The target is the low molecular weight protein arginine phosphatase from Tissierellia.

Target sequence: MNILFVCTGNTCRSPMAAALLQDMARKEGVDIKVKSAGIFAQPGQGATQGAIQALKQEGIDIADTHRASPVSADLLEEADIILTMGTSHKEALMAKFKSVNGRVYTLKEYAYGVKGDIDDPFGGNLDIYNKTKEDIKEALREIINRRRYNEDWNR

Starting binder sequence: MRLSDEELDEVAREILALAKERGLTPEQAAEAADIVFGGMGEEEAVVLAALKEAGLEPLAREELREIFEGMSPDDRVSAIARLFRRVREEEQ

Predicted structure:
């Protein structure tokens, strides 16, 4: 299963979500491949220091490997599911790219079936980044649990 | 702090009004705003080349930049989404 995470700049929320899910999927033996992109990403930009530091607390290092990618038709087409950090990103993708019909959800909508956004930690300190990280992790755990259940059924 | 729904709608209306004043369609306004916003952080030449290829250089680039200056990145995304939605509504 190919999952694409989308936020605004692809330097904070979506890189954290992608790295966390990839790590969880590897540890749980779940077949998920993850990418991330930004609606207004500057190509090649690294993750913010807050995102890098928050992920290091999880044993994950993206400092030298993450490079921001703009959303593109090719990335959207490759993805089986597109998960946005917020409602604004979902609305923008649907407004700009007709091909995403029925494949775009906010992360909280997909995880919990309810409306909700992942707050932007931009401009915040490490405590704010950690709160955003934990909000993301909680939602991702629901996704992993659901996927592992489905894979057990298909064995 | 995030802008309210009413404030975001006002931004979209302002962009459309500017485009109409310049003799541009709502679709052209949405495309120009998207290029300018997507280009914040790019070299000026890259943004100008994208506008020129789309035939949008006459749209007041500096005025669009002023409208979006000081908005959070997520508010800019919300404004663009509302702008594209309003364009679709006017086509109906």
């Amino acid at each position: 299963m190919n999952i694409l995470f989308v936020c605004t700049g692809n330097t904070c929320r979506s890189p954290m979500a992608a790295a966390l899910l990839q790590d969880m999927a590897r540890k749980e033996g779940v077949d998920i491949k993850v990418k991330s992109a930004g609606i207004f990403a500057q190509p090649g930009q690294g993750a913010t220091q807050g995102a890098i530091q928050a992920l290091k607390q999880e044993g994950i290092d993206i400092a030298d490997t993450h490079r921001a990618s703009p959303v593109s038709a090719d990335l959207l087409e490759e993805a089986d599911i597109i998960l946005t950090m917020g409602t604004s990103h979902k609305e923008a993708l649907m407004a700009k790219f007709k091909s995403v019909n029925g494949r775009v959800y906010t992360l909280k909508e997909y995880a919990y079936g309810v409306k909700g956004d992942i707050d932007d930690p931009f401009g915040g300190n490490l405590d704010i980044y950690n709160k955003t990280k934990e909000d993301i992790k909680e939602a991702l755990r629901e996704i992993i649990n659901r996927r592992r259940y489905n894979e057990d059924w298909n064995r | 702090m995030r802008l309210s729904d009413e404030e975001l709608d006002e931004v979209a209306r302002e962009i459309l009004a500017l485009a109409k004043e310049r003799g541009l369609t709502p679709e052209q306004a949405a495309e120009a705003a998207d290029i300018v916003f997507g280009g914040m952080g790019e070299e000026e030449a890259v943004v100008l080349a994208a506008l020129k290829e789309a035939g949008l250089e006459p749209l007041a680039r500096e005025e669009l930049r002023e409208i979006f200056e000081g908005m959070s990145p997520d508010d800019r995304v919300s404004a663009i989404a509302r702008l594209f939605r309003r364009v679709r509504e006017e086509e109906q």

The structures and binding effects described here are a model's predictions, plausible but unmeasured.

## Binder positions 77 and 85

Would V to A at position 77, with R to E at position 85, tighten or loosen the grip on the target?

Loosen it greatly, the prediction says, and the model cannot place this variant reliably. In the starting binder, V77 nestles among target T8, I39, F40, S88 and H89, while R85 forms a salt bridge with target E91. Alanine would fill less space and glutamate could repel E91, so either may be responsible. The starting binder remains the parent, the best design so far.

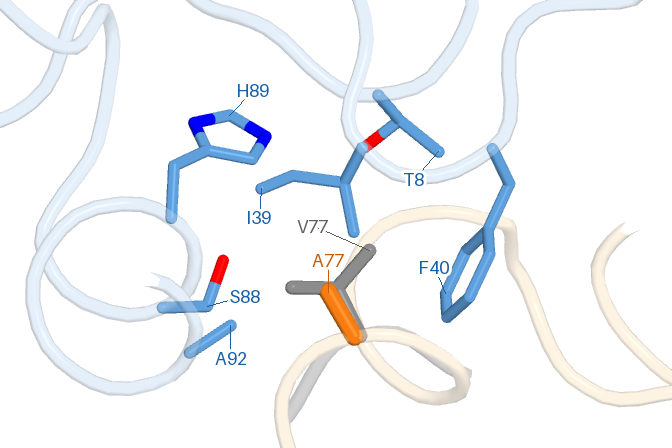
V to A at position 77 near target T8, I39, F40, S88, H89 and A92, with the old side chain gray, the new one orange and target residues blue. The close-ups each come from a single predicted structure, whose polar contacts are dashed; the discussion ignores those that don't recur across predictions.

## Binder positions 34 and 41

Do D to W at position 34 and G to Q at position 41 leave the target bound more firmly than the parent does?

No, about as firmly, by prediction. Position 34 trades a salt bridge with target K96 for packing against target I39, A92, K96 and F97, and Q41 leans on target Q42. The new packing may offset the lost charge pair. Neither substitution is kept.

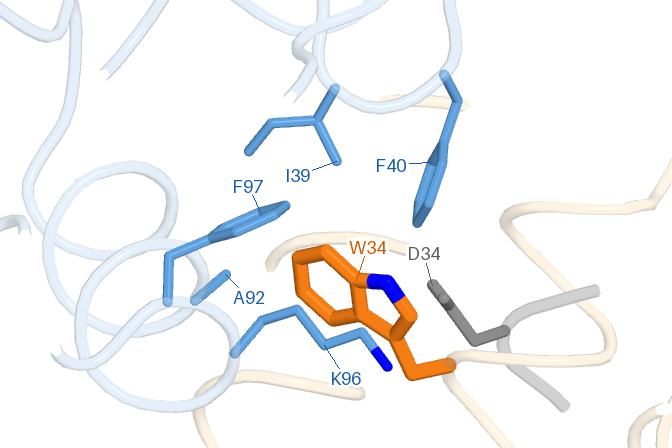
D to W at position 34, with target I39, F40, A92, K96 and F97.

## Binder positions 42 and 77

Is E to V at position 42, with V to K at position 77, worth making?

Probably not; binding is predicted to fall sharply, with no dependable binding arrangement. E42 only grazes target Q42, whereas V77 sits in a partly hydrophobic pocket. Burying a long, charged lysine there is the likelier problem, though the pair is not separated.

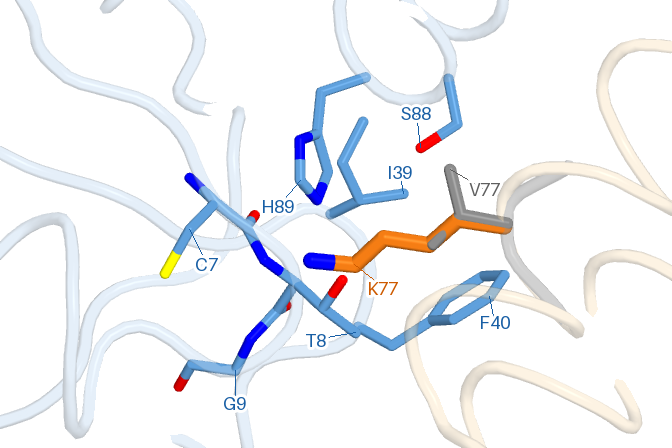
V to K at position 77, laid onto the earlier design's pose, with target C7, T8, G9, I39, F40, S88 and H89.

## Binder positions 42 and 61

What happens to affinity with E to Q at position 42 and R to F at position 61?

Predicted affinity rises, and this variant becomes the parent. Loop position 42 brushes target Q42 both before and after losing its charge, and helical position 61 has no lasting target contact with either side chain. The contacts do not explain the gain.

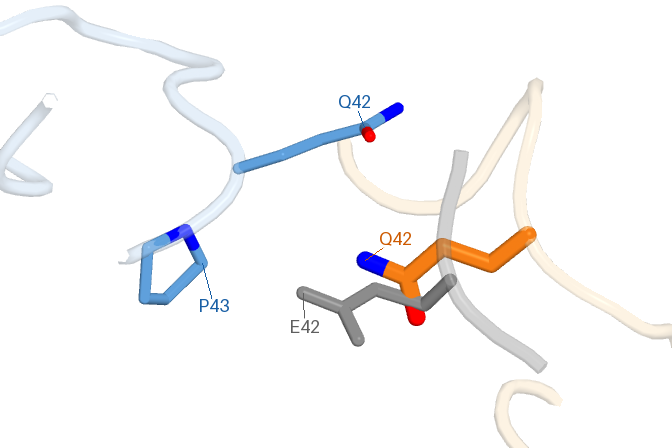
E to Q at position 42, with target Q42 and P43.

## Binder positions 42 and 76

Would Q to E at position 42, with R to Y at position 76, hurt the binder's grip?

Yes, it is predicted to weaken greatly, and the model finds no trustworthy placement. In the parent, binder Q42 lightly meets target Q42, and R76 skims target F40. The starting design accommodates E42, so suspicion falls more on replacing the flexible, charged arginine with a ring.

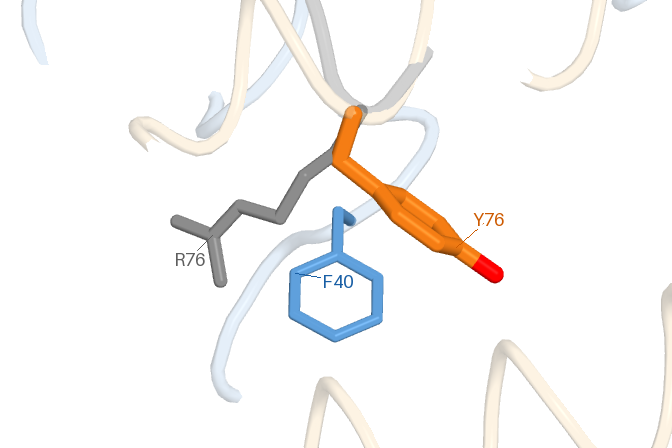
R to Y at position 76, with target F40.

## Binder positions 37 and 73

F to G at position 37, with P to G at position 73, would impair recognition of the target. True?

Not true; recognition is predicted to improve greatly, and this variant is the new parent. F37 rests against target F40 and P73 against target T8, while the glycines make only faint contact there. Binder I80 also eases off F40, but binder D74 gains a hydrogen bond to target H89. Removing bulk may let the helices settle into a better polar fit, though neither glycine can be credited alone.

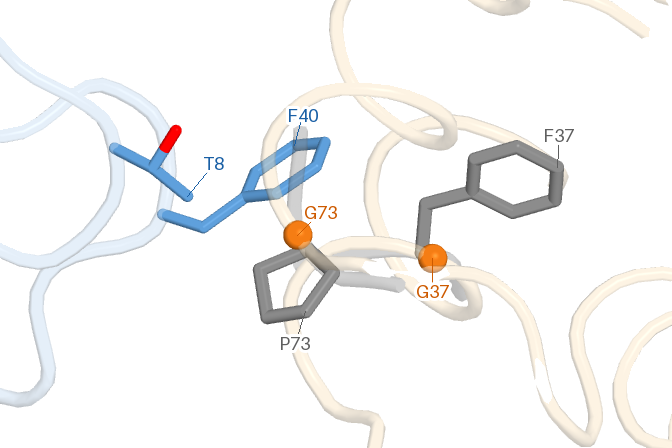
P to G at position 73 and F to G at position 37, with target T8 and F40.

## Binder positions 38 and 84

Would G to A at position 38, with F to R at position 84, tighten or loosen the grip?

Neither, likely; predicted binding is about level. A38 keeps the backbone hydrogen bond to target Q42 and adds packing against target F40. R84 lies along target A95 and K96 as the phenylalanine does, but brings positive charge near K96. Binder R76 and I80 close in on F40, while V77 leaves target T8. Gains and losses may cancel, and the parent stays.

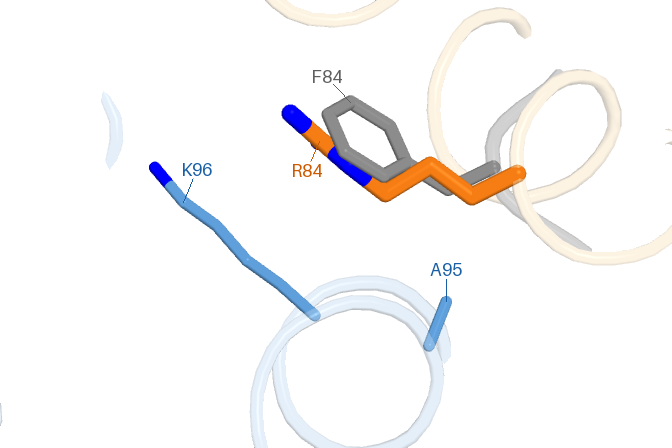
F to R at position 84, with target A95 and K96.

## Binder positions 38 and 76

Do G to A at position 38 and R to M at position 76 leave the target bound more firmly?

No, less firmly, the model predicts. Both new side chains press against target F40, which R76 only skims, but this time position 38 loses its backbone hydrogen bond to target Q42. Since A38 is tolerated in the previous variant, the loss of R76 may be what tips the balance.

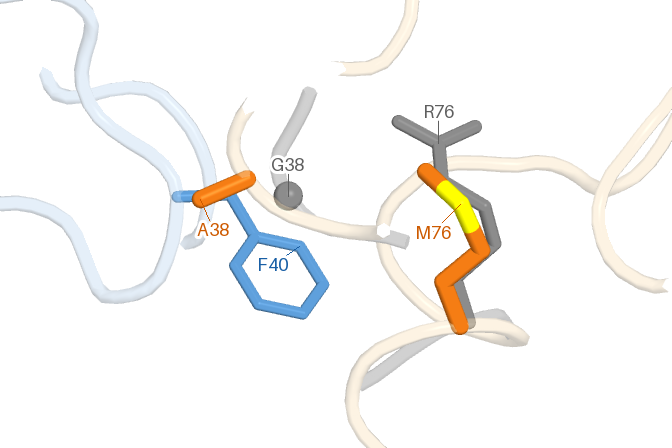
G to A at position 38 and R to M at position 76, with target F40.

## Binder positions 81 and 88

Is A to H at position 81, with R to N at position 88, worth making?

Probably not; a large drop in binding is predicted. H81 keeps alanine's contacts with target E91 and A92 and adds a hydrogen bond to E91. The short N88, however, loses arginine's hydrogen bond to the backbone of target A95 and its contact with target K98. Binder V77 and F84 also slip off target T8 and A95, respectively, suggesting that histidine wedges the helix away.

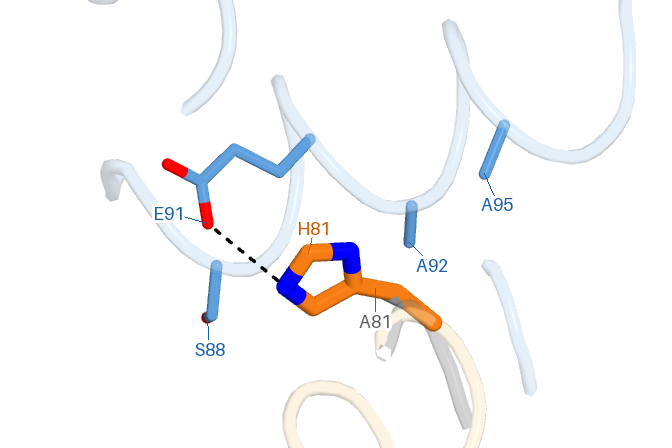
A to H at position 81, with target S88, E91, A92 and A95.

## Binder positions 81 and 85

What happens to affinity with A to M at position 81 and R to L at position 85?

Predicted affinity falls steeply. M81 still meets target E91 and A92, while L85 gives up arginine's slight contact with target E91 and A95. Again binder V77 leaves target T8 and F84 leaves A95, which points to crowding at position 81.

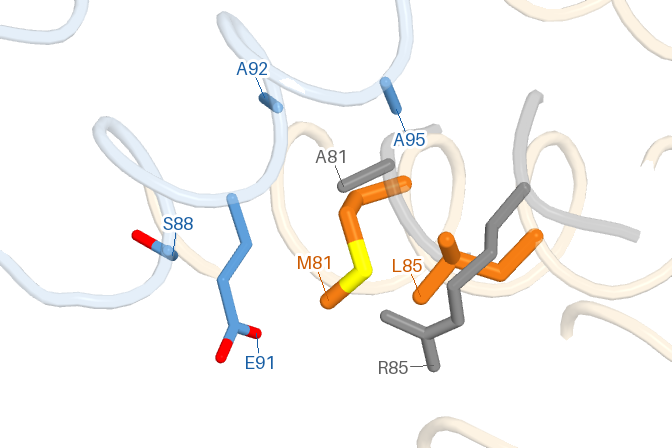
A to M at position 81 and R to L at position 85, with target S88, E91, A92 and A95.

## Binder positions 34 and 80

Would D to S at position 34, with I to R at position 80, hurt the grip?

Yes, severely, according to the prediction. S34 loses the salt bridge to target K96 and merely grazes target F40. R80 makes fuller contact with F40 than isoleucine does, but sits near K96. That lysine thus exchanges a negative partner for a positive neighbor, a plausible cause of the drop.

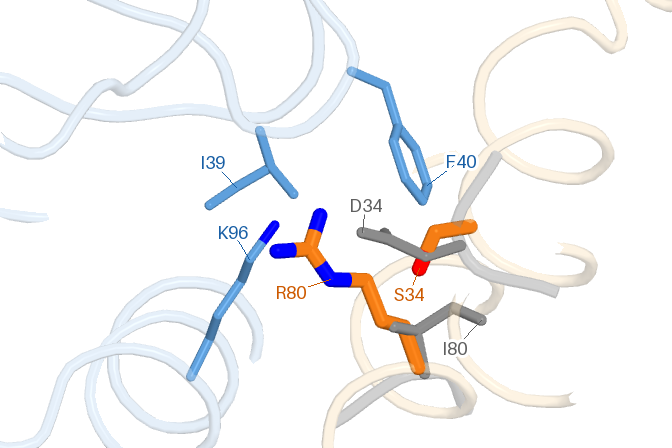
I to R at position 80 and D to S at position 34, with target I39, F40 and K96.

## Binder positions 81 and 88

A to G at position 81, with R to K at position 88, would impair recognition. True?

Not true; predicted recognition stays about steady. G81 trades packing against target E91 and A92 for a light touch on A92 and A95. K88 preserves the hydrogen bond to the A95 backbone, shedding both the packing and the like-charge approach to target K98. A small residue and a long hydrogen bond donor seem to suffice here. The parent is unchanged.

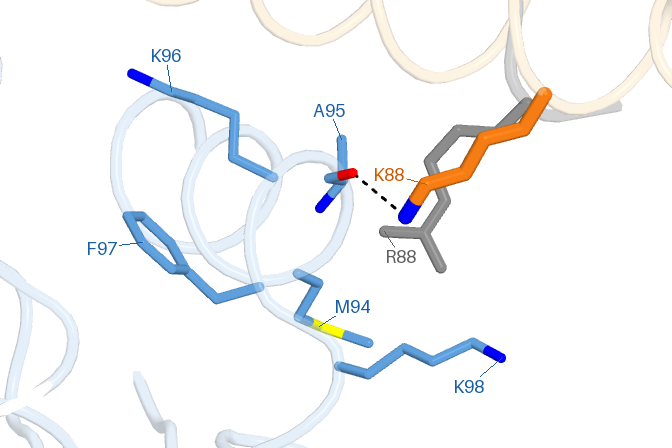
R to K at position 88, with target M94, A95, K96, F97 and K98.

## Binder positions 34 and 76

Would D to Q at position 34, with R to W at position 76, tighten or loosen the grip?

Loosen it greatly, by prediction, leaving the binder's placement uncertain. Neutral glutamine cannot reproduce the salt bridge from D34 to target K96, and tryptophan puts a bulky ring where R76 skims target F40. Either could contribute.

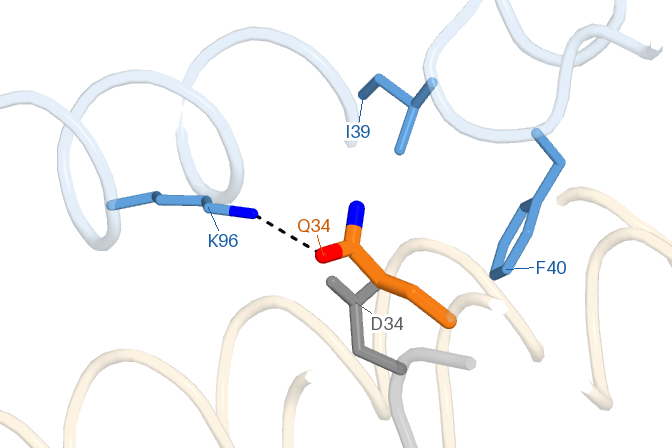
D to Q at position 34, with target I39, F40 and K96.

## Binder positions 2 and 81

Do R to M at position 2 and A to V at position 81 leave the target bound more firmly?

No, far less firmly, the model predicts. Position 2 loses only a glancing contact with target S88. V81 still meets target E91 and A92, but binder V77 loses touch with target H89. Even valine appears too large for position 81.

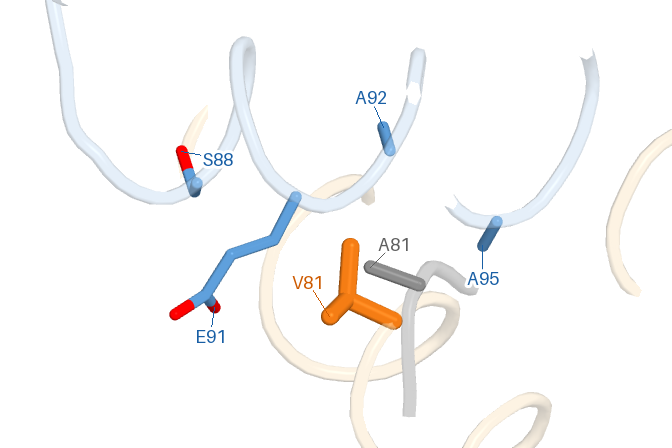
A to V at position 81, with target S88, E91, A92 and A95.

## Binder positions 34 and 38

Is D to W at position 34, with G to W at position 38, worth making?

Probably not; predicted binding falls sharply. W34 again lies against target I39, A92, K96 and F97, and binder E31 takes over the salt bridge to K96. W38 contacts target F40 and hydrogen bonds to the backbone of target A41, but loses glycine's bond to target Q42. Because W34 is tolerated in an earlier parent, W38 is the stronger suspect.

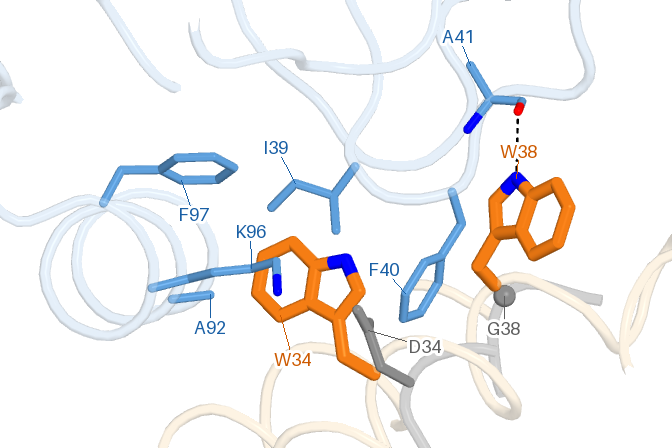
D to W at position 34 and G to W at position 38, with target I39, F40, A41, A92, K96 and F97.

## Binder positions 42 and 76

What happens to affinity with Q to E at position 42 and R to Q at position 76?

Predicted affinity falls a long way. In the current parent, binder Q42 hydrogen bonds to target Q42; glutamate stays in contact but loses that bond. Q76 skims target F40 much as arginine does. The missing bond may matter, as may the shift toward negative charge from both substitutions.

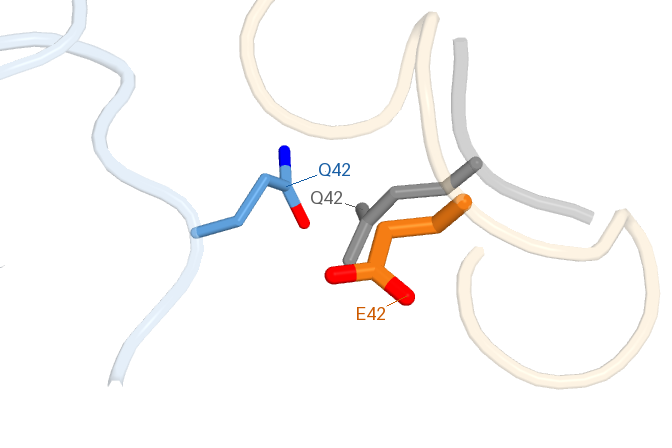
Q to E at position 42, with target Q42.

## Binder positions 38 and 78

Would G to M at position 38, with S to N at position 78, hurt the grip?

Yes, a large loss is predicted. M38 leans on target F40 but forfeits the backbone hydrogen bond to target Q42, while N78 sits more closely against target S88 than serine does. Bulk at position 38 again seems costly, though N78 may share the blame.

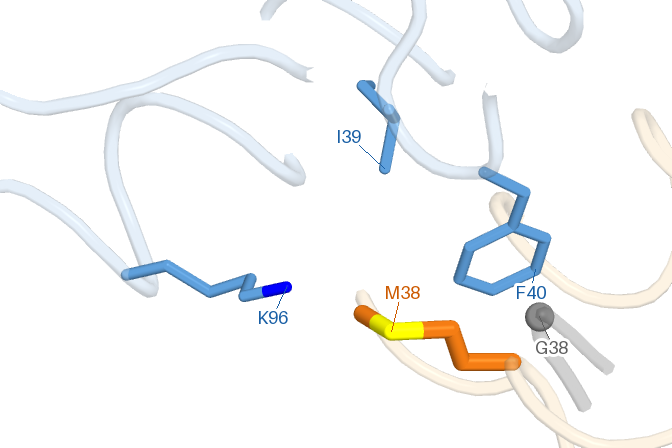
G to M at position 38, with target I39, F40 and K96.

## What the predictions favor

The best design carries F to G at position 37, E to Q at position 42, R to F at position 61 and P to G at position 73. It is predicted to bind far better than the start, with a confidently modelled interface.

Final binder sequence: MRLSDEELDEVAREILALAKERGLTPEQAAEAADIVGGGMGQEEAVVLAALKEAGLEPLAFEELREIFEGMSGDDRVSAIARLFRRVREEEQ

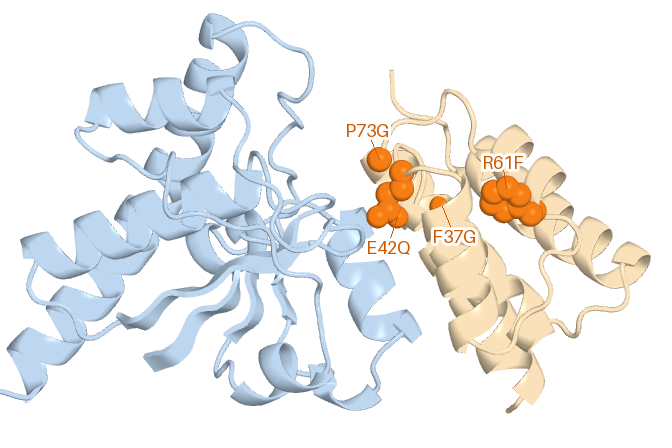
The whole final complex, with the target pale blue, the binder pale orange and side chains that differ from the start as orange spheres.

Every variant changes two positions, so these preferences are inferences. One binder helix carries most of the interface. D74 supplies an acidic group that pairs with target R13 and hydrogen bonds to T8 and H89, despite nearby target D120. Position 77 favors the compact, hydrophobic valine in the pocket beside target I39 and F40. Position 81 needs to stay small, alanine or glycine, against target A92. Position 84 suits a side chain long enough to lie along target A95 and K96, and position 88 a long donor, arginine or lysine, that reaches the A95 backbone.

Elsewhere, the predictions favor glycines at binder positions 37 and 73 together, and G38 and Q42 for hydrogen bonding to target Q42. D34 pairs with target K96, although tryptophan can stand in for it in one setting.

They disfavor bulk at positions 38 and 81, alanine or lysine at 77, and leaving target K96 with a positive neighbor in place of its acidic partner. R76 is best retained, since every variant replacing it fares worse, although its slight contact does not explain why. Extra packing against target F40 never accompanies a predicted gain.